# Fitting a nanobody to a VOC family protein

How does a nanobody grip a surface where greasy side chains lie among polar and charged groups? It must cover the former without stranding the latter away from water. This is the problem posed by the target, a VOC family protein from Capnocytophaga.

Target sequence: MAININPFLQFNGNCRAAFEFYKNAFGGDFTMISTAEENALPIAENEKNLLVYIELPIGDIKLMGADMFPSMGDKLQLGNQNYVVINTTTQEEANKLFAVLSEGGTIETPIGEQYFGYYGSFTDKFGIGWMFLC

Starting nanobody: QVQLQESGGGLVQAGGSLRLSCAASGNLFSIIFMGWYRQAPGKEREFVAGIYRDYTFYADSVKGRFTISRDNAKNTVYLQMNSLKPEDTAVYYCAAFRRPGAEWYWGQGTQVTVSS

Predicted starting complex, target first:
């Protein structure tokens, strides 16, 4: 029986904007999107439009996300220990996606040839780490 | 899926106390919130008390009178209701919320009636 692993990304109020950005880059449609208000969670008034859950299918996996809810005690701390790896078939495909997804973020390793393969990495403008390998 | 079984409802005099229990069973993986909601006749369902991670939450109308607690070994959530008022009369529902998937599970409810 196959085990399935999907990234679950958390955001500090900008999950919707992040996932719209990812949808524009990867294509597809959200298979689920749900707000705090729709779920009757005991949250502050200014948190009603935050997302409790969103998913975007990409190939055989789902990119999943949610906002943190400070009124419920959530606290987001950004770190550098996790990356989502994007494998592409061609370098052209990698270059196009790298350019779109890294816009407004911090490039750590520009996309290009390394001894171990074609590689690049960045933290995107929403704080999510991405690596490309072709 | 998830099954929720409430117990402990009944009739009590104003100023009295009741303790509600909600036993959860089935696939409890990734349940991130459990709590109590209530619905009085002719009114919308409203939040009463809940647990999210290590935090407890209370509606303003019950703060200081109701206490929510949890026994993880029994997968059971309790609502201790003290200093009950006629306004607390309602059907009390246990609810659980799962994420990923944004899925709610509800019990069948237990009647609480507070007489003057």
């Amino acid at each position: 029986m196959a085990i399935n692993i999907n990234p679950f990304l958390q955001f500090n109020g900008n999950c919707r904007a992040a996932f719209e950005f990812y949808k524009n880059a990867f294509g597809g449609d959200f298979t689920m999107i749900s707000t705090a208000e729709e779920n009757a969670l005991p949250i502050a008034e200014n948190e009603k439009n935050l997302l409790v859950y969103i998913e975007l299918p990409i190939g055989d996996i789902k990119l999943m996300g949610a906002d943190m809810f400070p009124s419920m005690g959530d606290k987001l701390q950004l770190g550098n220990q996790n990356y989502v790896v994007i494998n592409t078939t061609t370098q052209e495909e990698a270059n196009k996606l790298f350019a779109v997804l890294s816009e407004g973020g911090t490039i750590e390793t520009p996309i290009g040839e390394q001894y171990f393969g074609y590689y690049g990495s960045f933290t995107d403008k929403f704080g999510i780490g991405w690596m490309f390998l072709c | 899926q998830v099954q929720l079984q409430e117990s402990g409802g009944g009739l009590v005099q104003a100023g009295g106390s009741l303790r509600l229990s909600c036993a959860a069973s089935g696939n409890l993986f990734s349940i991130i919130f459990m709590g109590w909601y209530r619905q009085a006749p002719g009114k919308e369902r409203e939040f009463v008390a809940g647990i999210y991670r290590d935090y407890t939450f209370y509606a303003d109308s019950v703060k200081g009178r109701f206490t929510i607690s949890r026994d993880n070994a029994k997968n059971t959530v309790y609502l201790q209701m003290n200093s009950l008022k006629p306004e607390d009369t309602a059907v009390y529902y246990c609810a659980a919320f799962r994420r990923p998937g944004a899925e709610w599970y509800w019990g069948q409810g237990t009647q609480v009636t507070v007489s003057s």

All structures and binding changes here are computed, not measured in the lab. Numbering runs sequentially along each chain rather than by an antibody scheme. Each candidate mutates the best design so far and is compared with it.

## Phe97Leu/Arg99Lys

Does Phe97Leu/Arg99Lys help or harm binding? It harms predicted binding greatly, leaving no reliable model of the complex. In CDR3, Phe97 lies against target Asn39 and Val52, while Arg99 touches target Phe8, Val52, Tyr53 and Ala66 and hydrogen-bonds to the Val52 backbone. Leucine lacks the ring and lysine the flat guanidinium group; either loss could matter.

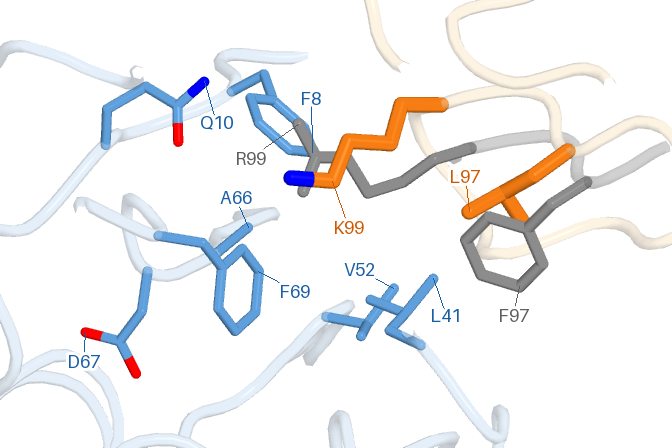
Phe97Leu/Arg99Lys near target Phe8, Leu41 and Val52, with old side chains gray, new ones orange and target residues blue. Throughout, dashed lines are the polar contacts of just the one model drawn; the description keeps to bonds found in a majority of the models.

## Phe33Asp

Would Phe33Asp be a step backward? Yes, a large one in the prediction, with no dependable binding position. Phe33 in CDR1 covers target Leu41, Pro42 and Met72, and this greasy patch probably cannot compensate a charged aspartate for losing water.

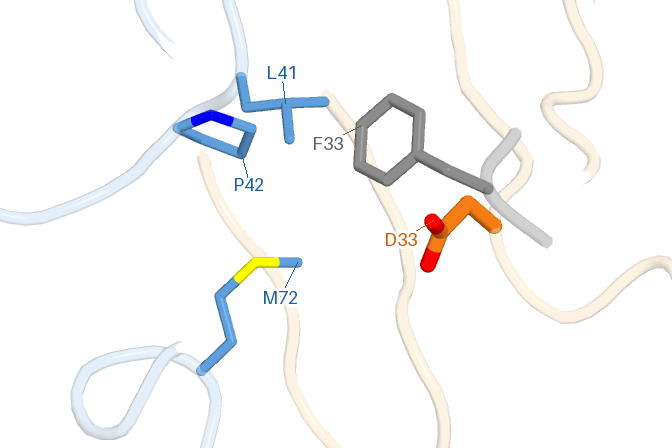
Phe33Asp near target Leu41, Pro42 and Met72.

## Phe57Tyr/Arg99Ser

Does Phe57Tyr/Arg99Ser make a weaker binder? Yes, a far weaker one is predicted, and its placement is uncertain. Phe57 in CDR2, which rests on target Pro42 and Met72, gains only a hydroxyl. Serine cannot match the reach of Arg99, making that mutation the likelier culprit, though it is not isolated.

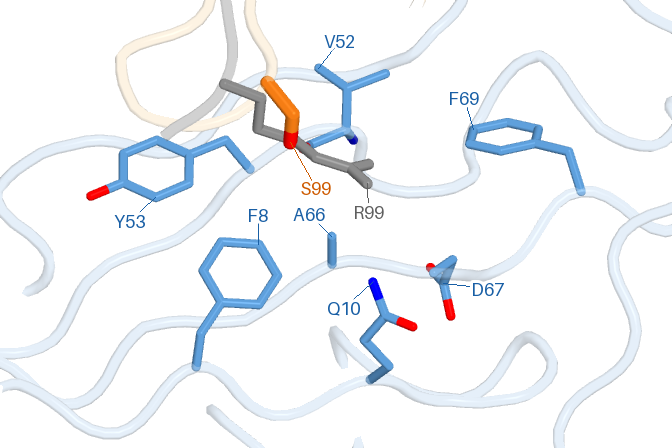
Arg99Ser near target Phe8, Val52 and Tyr53.

## Tyr52Trp/Pro100Ile

Is binding increased, decreased or unchanged by Tyr52Trp/Pro100Ile? Predicted binding is increased, and both mutations carry forward. In CDR2, tryptophan keeps tyrosine's contacts with target Met72 and Asp74, including the hydrogen bond to Asp74, and also reaches target Leu41 and Phe69. In CDR3, Ile100 keeps proline's contacts with target Phe8 and Tyr53 but loses Met64. The broader ring plausibly helps, but the pair shares the credit.

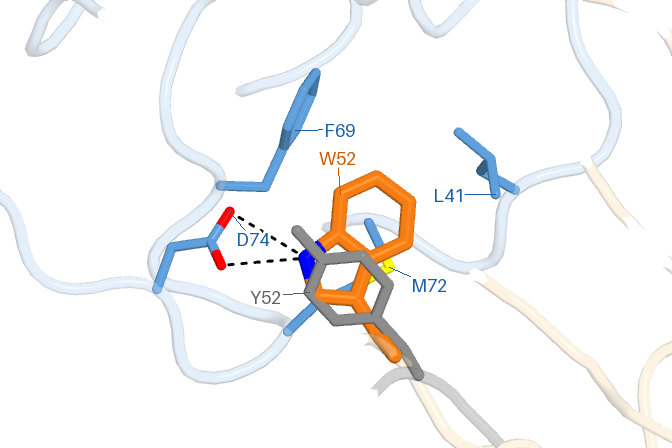
Tyr52Trp near target Leu41, Phe69, Met72 and Asp74.

## Phe33Tyr/Ile100Val

If only improvements are worth making, does Phe33Tyr/Ile100Val qualify? It doesn't; predicted binding is about flat. Tyr33 keeps a ring on target Pro42 and also touches Leu41, while Val100 still meets target Phe8 and Tyr53. Both appear to preserve the nonpolar fit.

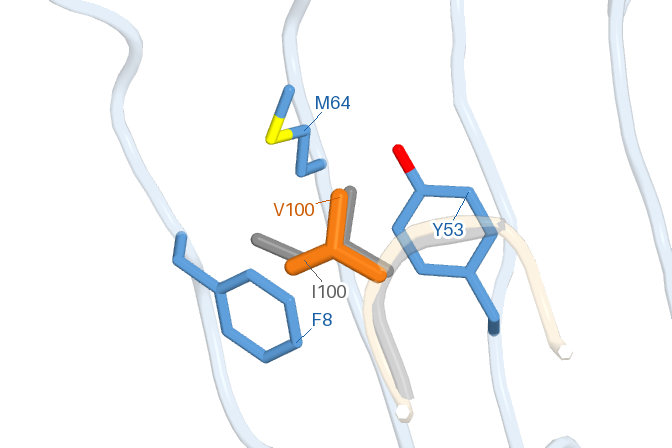
Ile100Val near target Phe8, Tyr53 and Met64.

## Trp52Tyr

Does Trp52Tyr help or harm? It harms predicted binding. Tyrosine retains the hydrogen bond to target Asp74 but loses target Leu41 and Phe69. This lone reversal shows that the model prefers tryptophan, probably for its wider hydrophobic coverage.

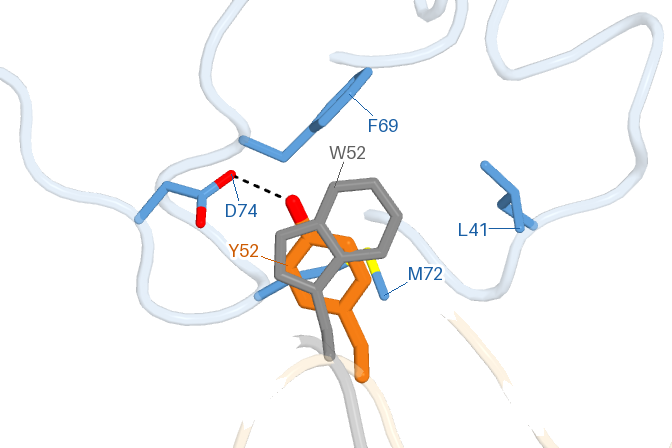
Trp52Tyr near target Leu41, Phe69, Met72 and Asp74.

## Ile100Val/Ala102Tyr

Would Ile100Val/Ala102Tyr set the binder back? Yes, predicted binding worsens sharply, and no convincing complex emerges. Ala102 in CDR3 only grazes target Met32, Ser34, Asn39, Val52 and Tyr53. Since Val100 was tolerated alongside Tyr33, the likelier problem is a bulky tyrosine crowding these neighbors.

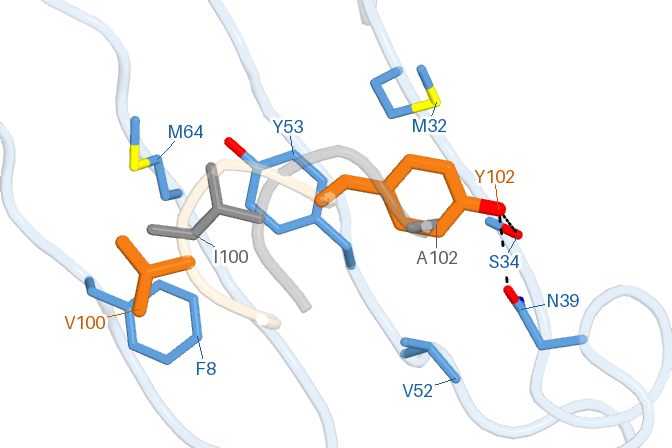
Ile100Val/Ala102Tyr near target Phe8, Met32, Val52 and Tyr53.

## Phe57Leu

Might Phe57Leu weaken the binder? No, it is predicted to strengthen it, and Leu57 is kept. Leucine stays on target Met72 but gives up phenylalanine's contact with Pro42. A ring seems unnecessary here, though the contacts do not explain the gain.

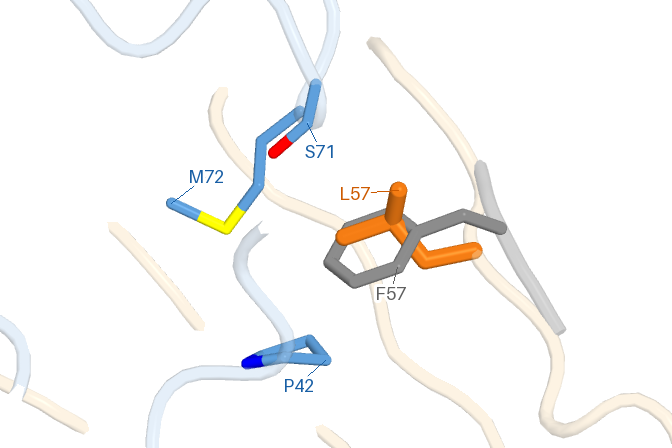
Phe57Leu near target Pro42, Ser71 and Met72.

## Trp52Tyr/Gly101Arg

How would you classify binding after Trp52Tyr/Gly101Arg? It is decreased in the model. Tyr52 again loses target Leu41 and Phe69. In CDR3, where glycine skims target Met32 and Tyr53, Arg101 leans on that tyrosine and forms a salt bridge with target Glu55, but approaches the like-charged target Lys62. Binder Arg99 also loses its hydrogen bonds to the target backbone. Trp52Tyr is unfavorable alone, so arginine's own effect is unclear.

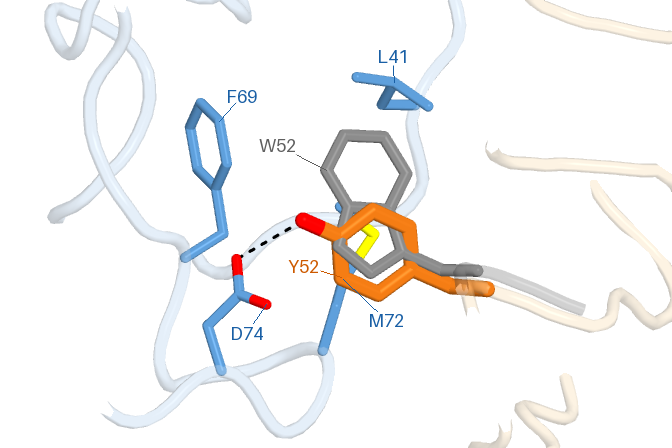
Trp52Tyr beside target Leu41, Phe69, Met72 and Asp74.

## Phe33Val

Does Phe33Val earn a place on a budget reserved for improvements? It doesn't; predicted binding falls steeply. Valine loses target Leu41 and Pro42 and merely brushes Met72, while binder Trp52 slips off target Leu41 and Phe69. Greasiness alone seems insufficient: position 33 apparently needs a ring's reach.

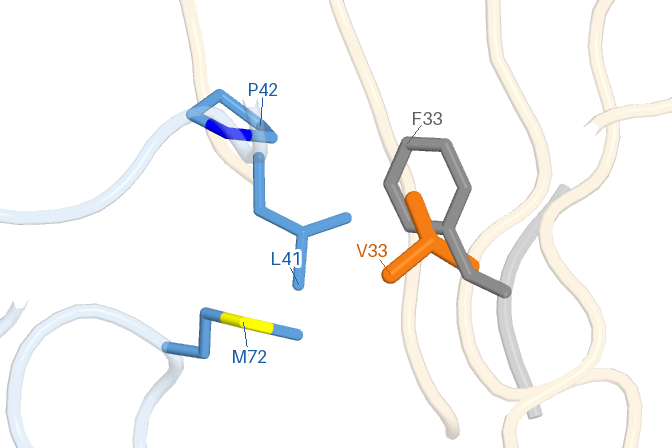
Phe33Val near target Leu41, Pro42 and Met72.

## Glu103Arg/Trp104Thr

Does Glu103Arg/Trp104Thr help or harm? It helps predicted binding, and both CDR3 mutations are retained. Glu103 has no lasting target contact, and arginine only brushes target Asn39. Trp104 covers target Asn39, Ala40 and Leu41 and hydrogen-bonds to Asn39; threonine gives up that packing and bonds to the Asn39 backbone instead. Reduced bulk or reversed charge may help, but the contacts do not settle it.

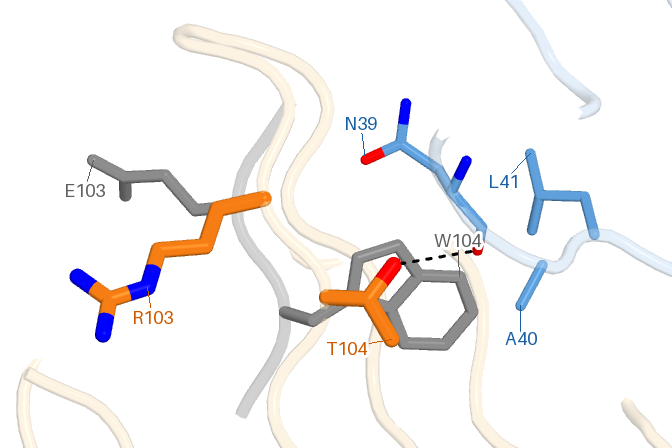
Glu103Arg/Trp104Thr near target Asn39, Ala40 and Leu41.

## Arg53Tyr/Gly101Asn

Would Arg53Tyr/Gly101Asn be a step backward? Yes, modelled binding worsens. Replacing Arg53 in CDR2 removes a salt bridge with target Asp74, and the tyrosine finds no regular partner. Asn101 only grazes target Met32, and neighboring Ile100 loses target Phe8 and Tyr53. Either the missing charge pair or the loss of glycine's flexibility could be responsible.

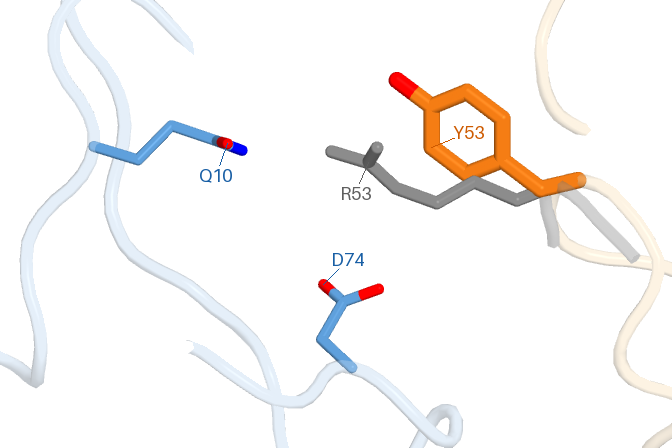
Arg53Tyr near target Gln10 and Asp74.

## Tyr55Phe/Ile100Met

Does Tyr55Phe/Ile100Met make a weaker binder? No, the prediction is roughly equivalent, so neither mutation is kept. In CDR2, Phe55 holds target Gly73 but loses Met72. Met100 adds target Met64 to isoleucine's contacts with Phe8 and Tyr53. The effects may be minor or may cancel.

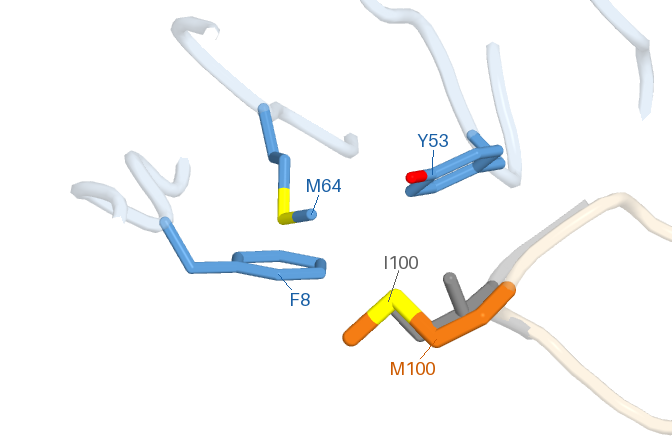
Ile100Met near target Phe8, Tyr53 and Met64.

## Thr104His

Is binding increased, decreased or unchanged by Thr104His? Computed binding is decreased. Histidine keeps the hydrogen bond to the target Asn39 backbone, but binder Ile100 loses target Phe8 and binder Trp106 loses target Ala40. The larger side chain may displace its neighbors.

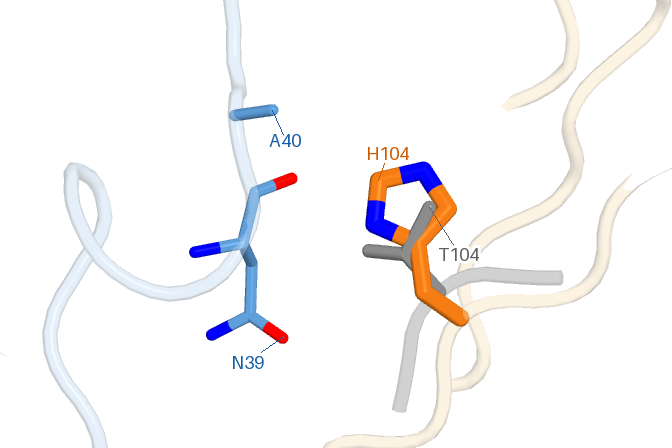
Thr104His near target Asn39 and Ala40.

## Arg103Tyr

If only gains count, does Arg103Tyr qualify? It doesn't; predicted binding stays about level. Both side chains make only glancing contact with target Asn39, suggesting that this position does not need a positive charge.

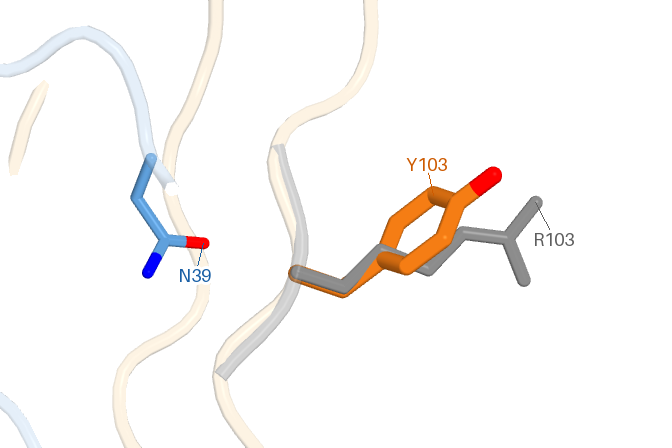
Arg103Tyr near target Asn39.

## The resulting design

The best design overall carries Tyr52Trp/Phe57Leu/Pro100Ile/Glu103Arg/Trp104Thr. It is predicted to bind far better than the starting nanobody, with moderate confidence in the modelled interface.

Final nanobody: QVQLQESGGGLVQAGGSLRLSCAASGNLFSIIFMGWYRQAPGKEREFVAGIWRDYTLYADSVKGRFTISRDNAKNTVYLQMNSLKPEDTAVYYCAAFRRIGARTYWGQGTQVTVSS

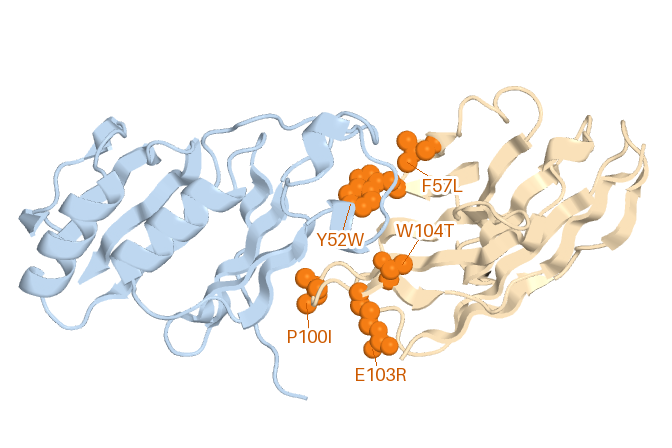
The whole final complex, with the target pale blue, the binder pale orange and side chains that differ from the start as orange spheres.

## What this target wants

The predictions favor hydrophobic coverage of the target's loop residues Leu41, Pro42 and Met72, using an aromatic ring at binder position 33, tryptophan at 52 and leucine at 57. Binder Trp52 and Arg53 also give target Asp74 a hydrogen bond and a salt bridge. In the framework, Tyr37 bonds to the target Ala40 backbone and Phe47 covers target Pro42, though neither is varied.

In CDR3, the predictions favor keeping Phe97 and Arg99 against the target's strands, on evidence from paired mutations only. Position 100 accepts several nonpolar side chains over target Phe8 and Tyr53, position 103 is permissive, and compact threonine suits 104 beside the target Asn39 backbone. They disfavor a small or charged residue at 33, tyrosine at 52, histidine at 104 and, less certainly, bulk at 102 or replacement of Arg53 or Gly101.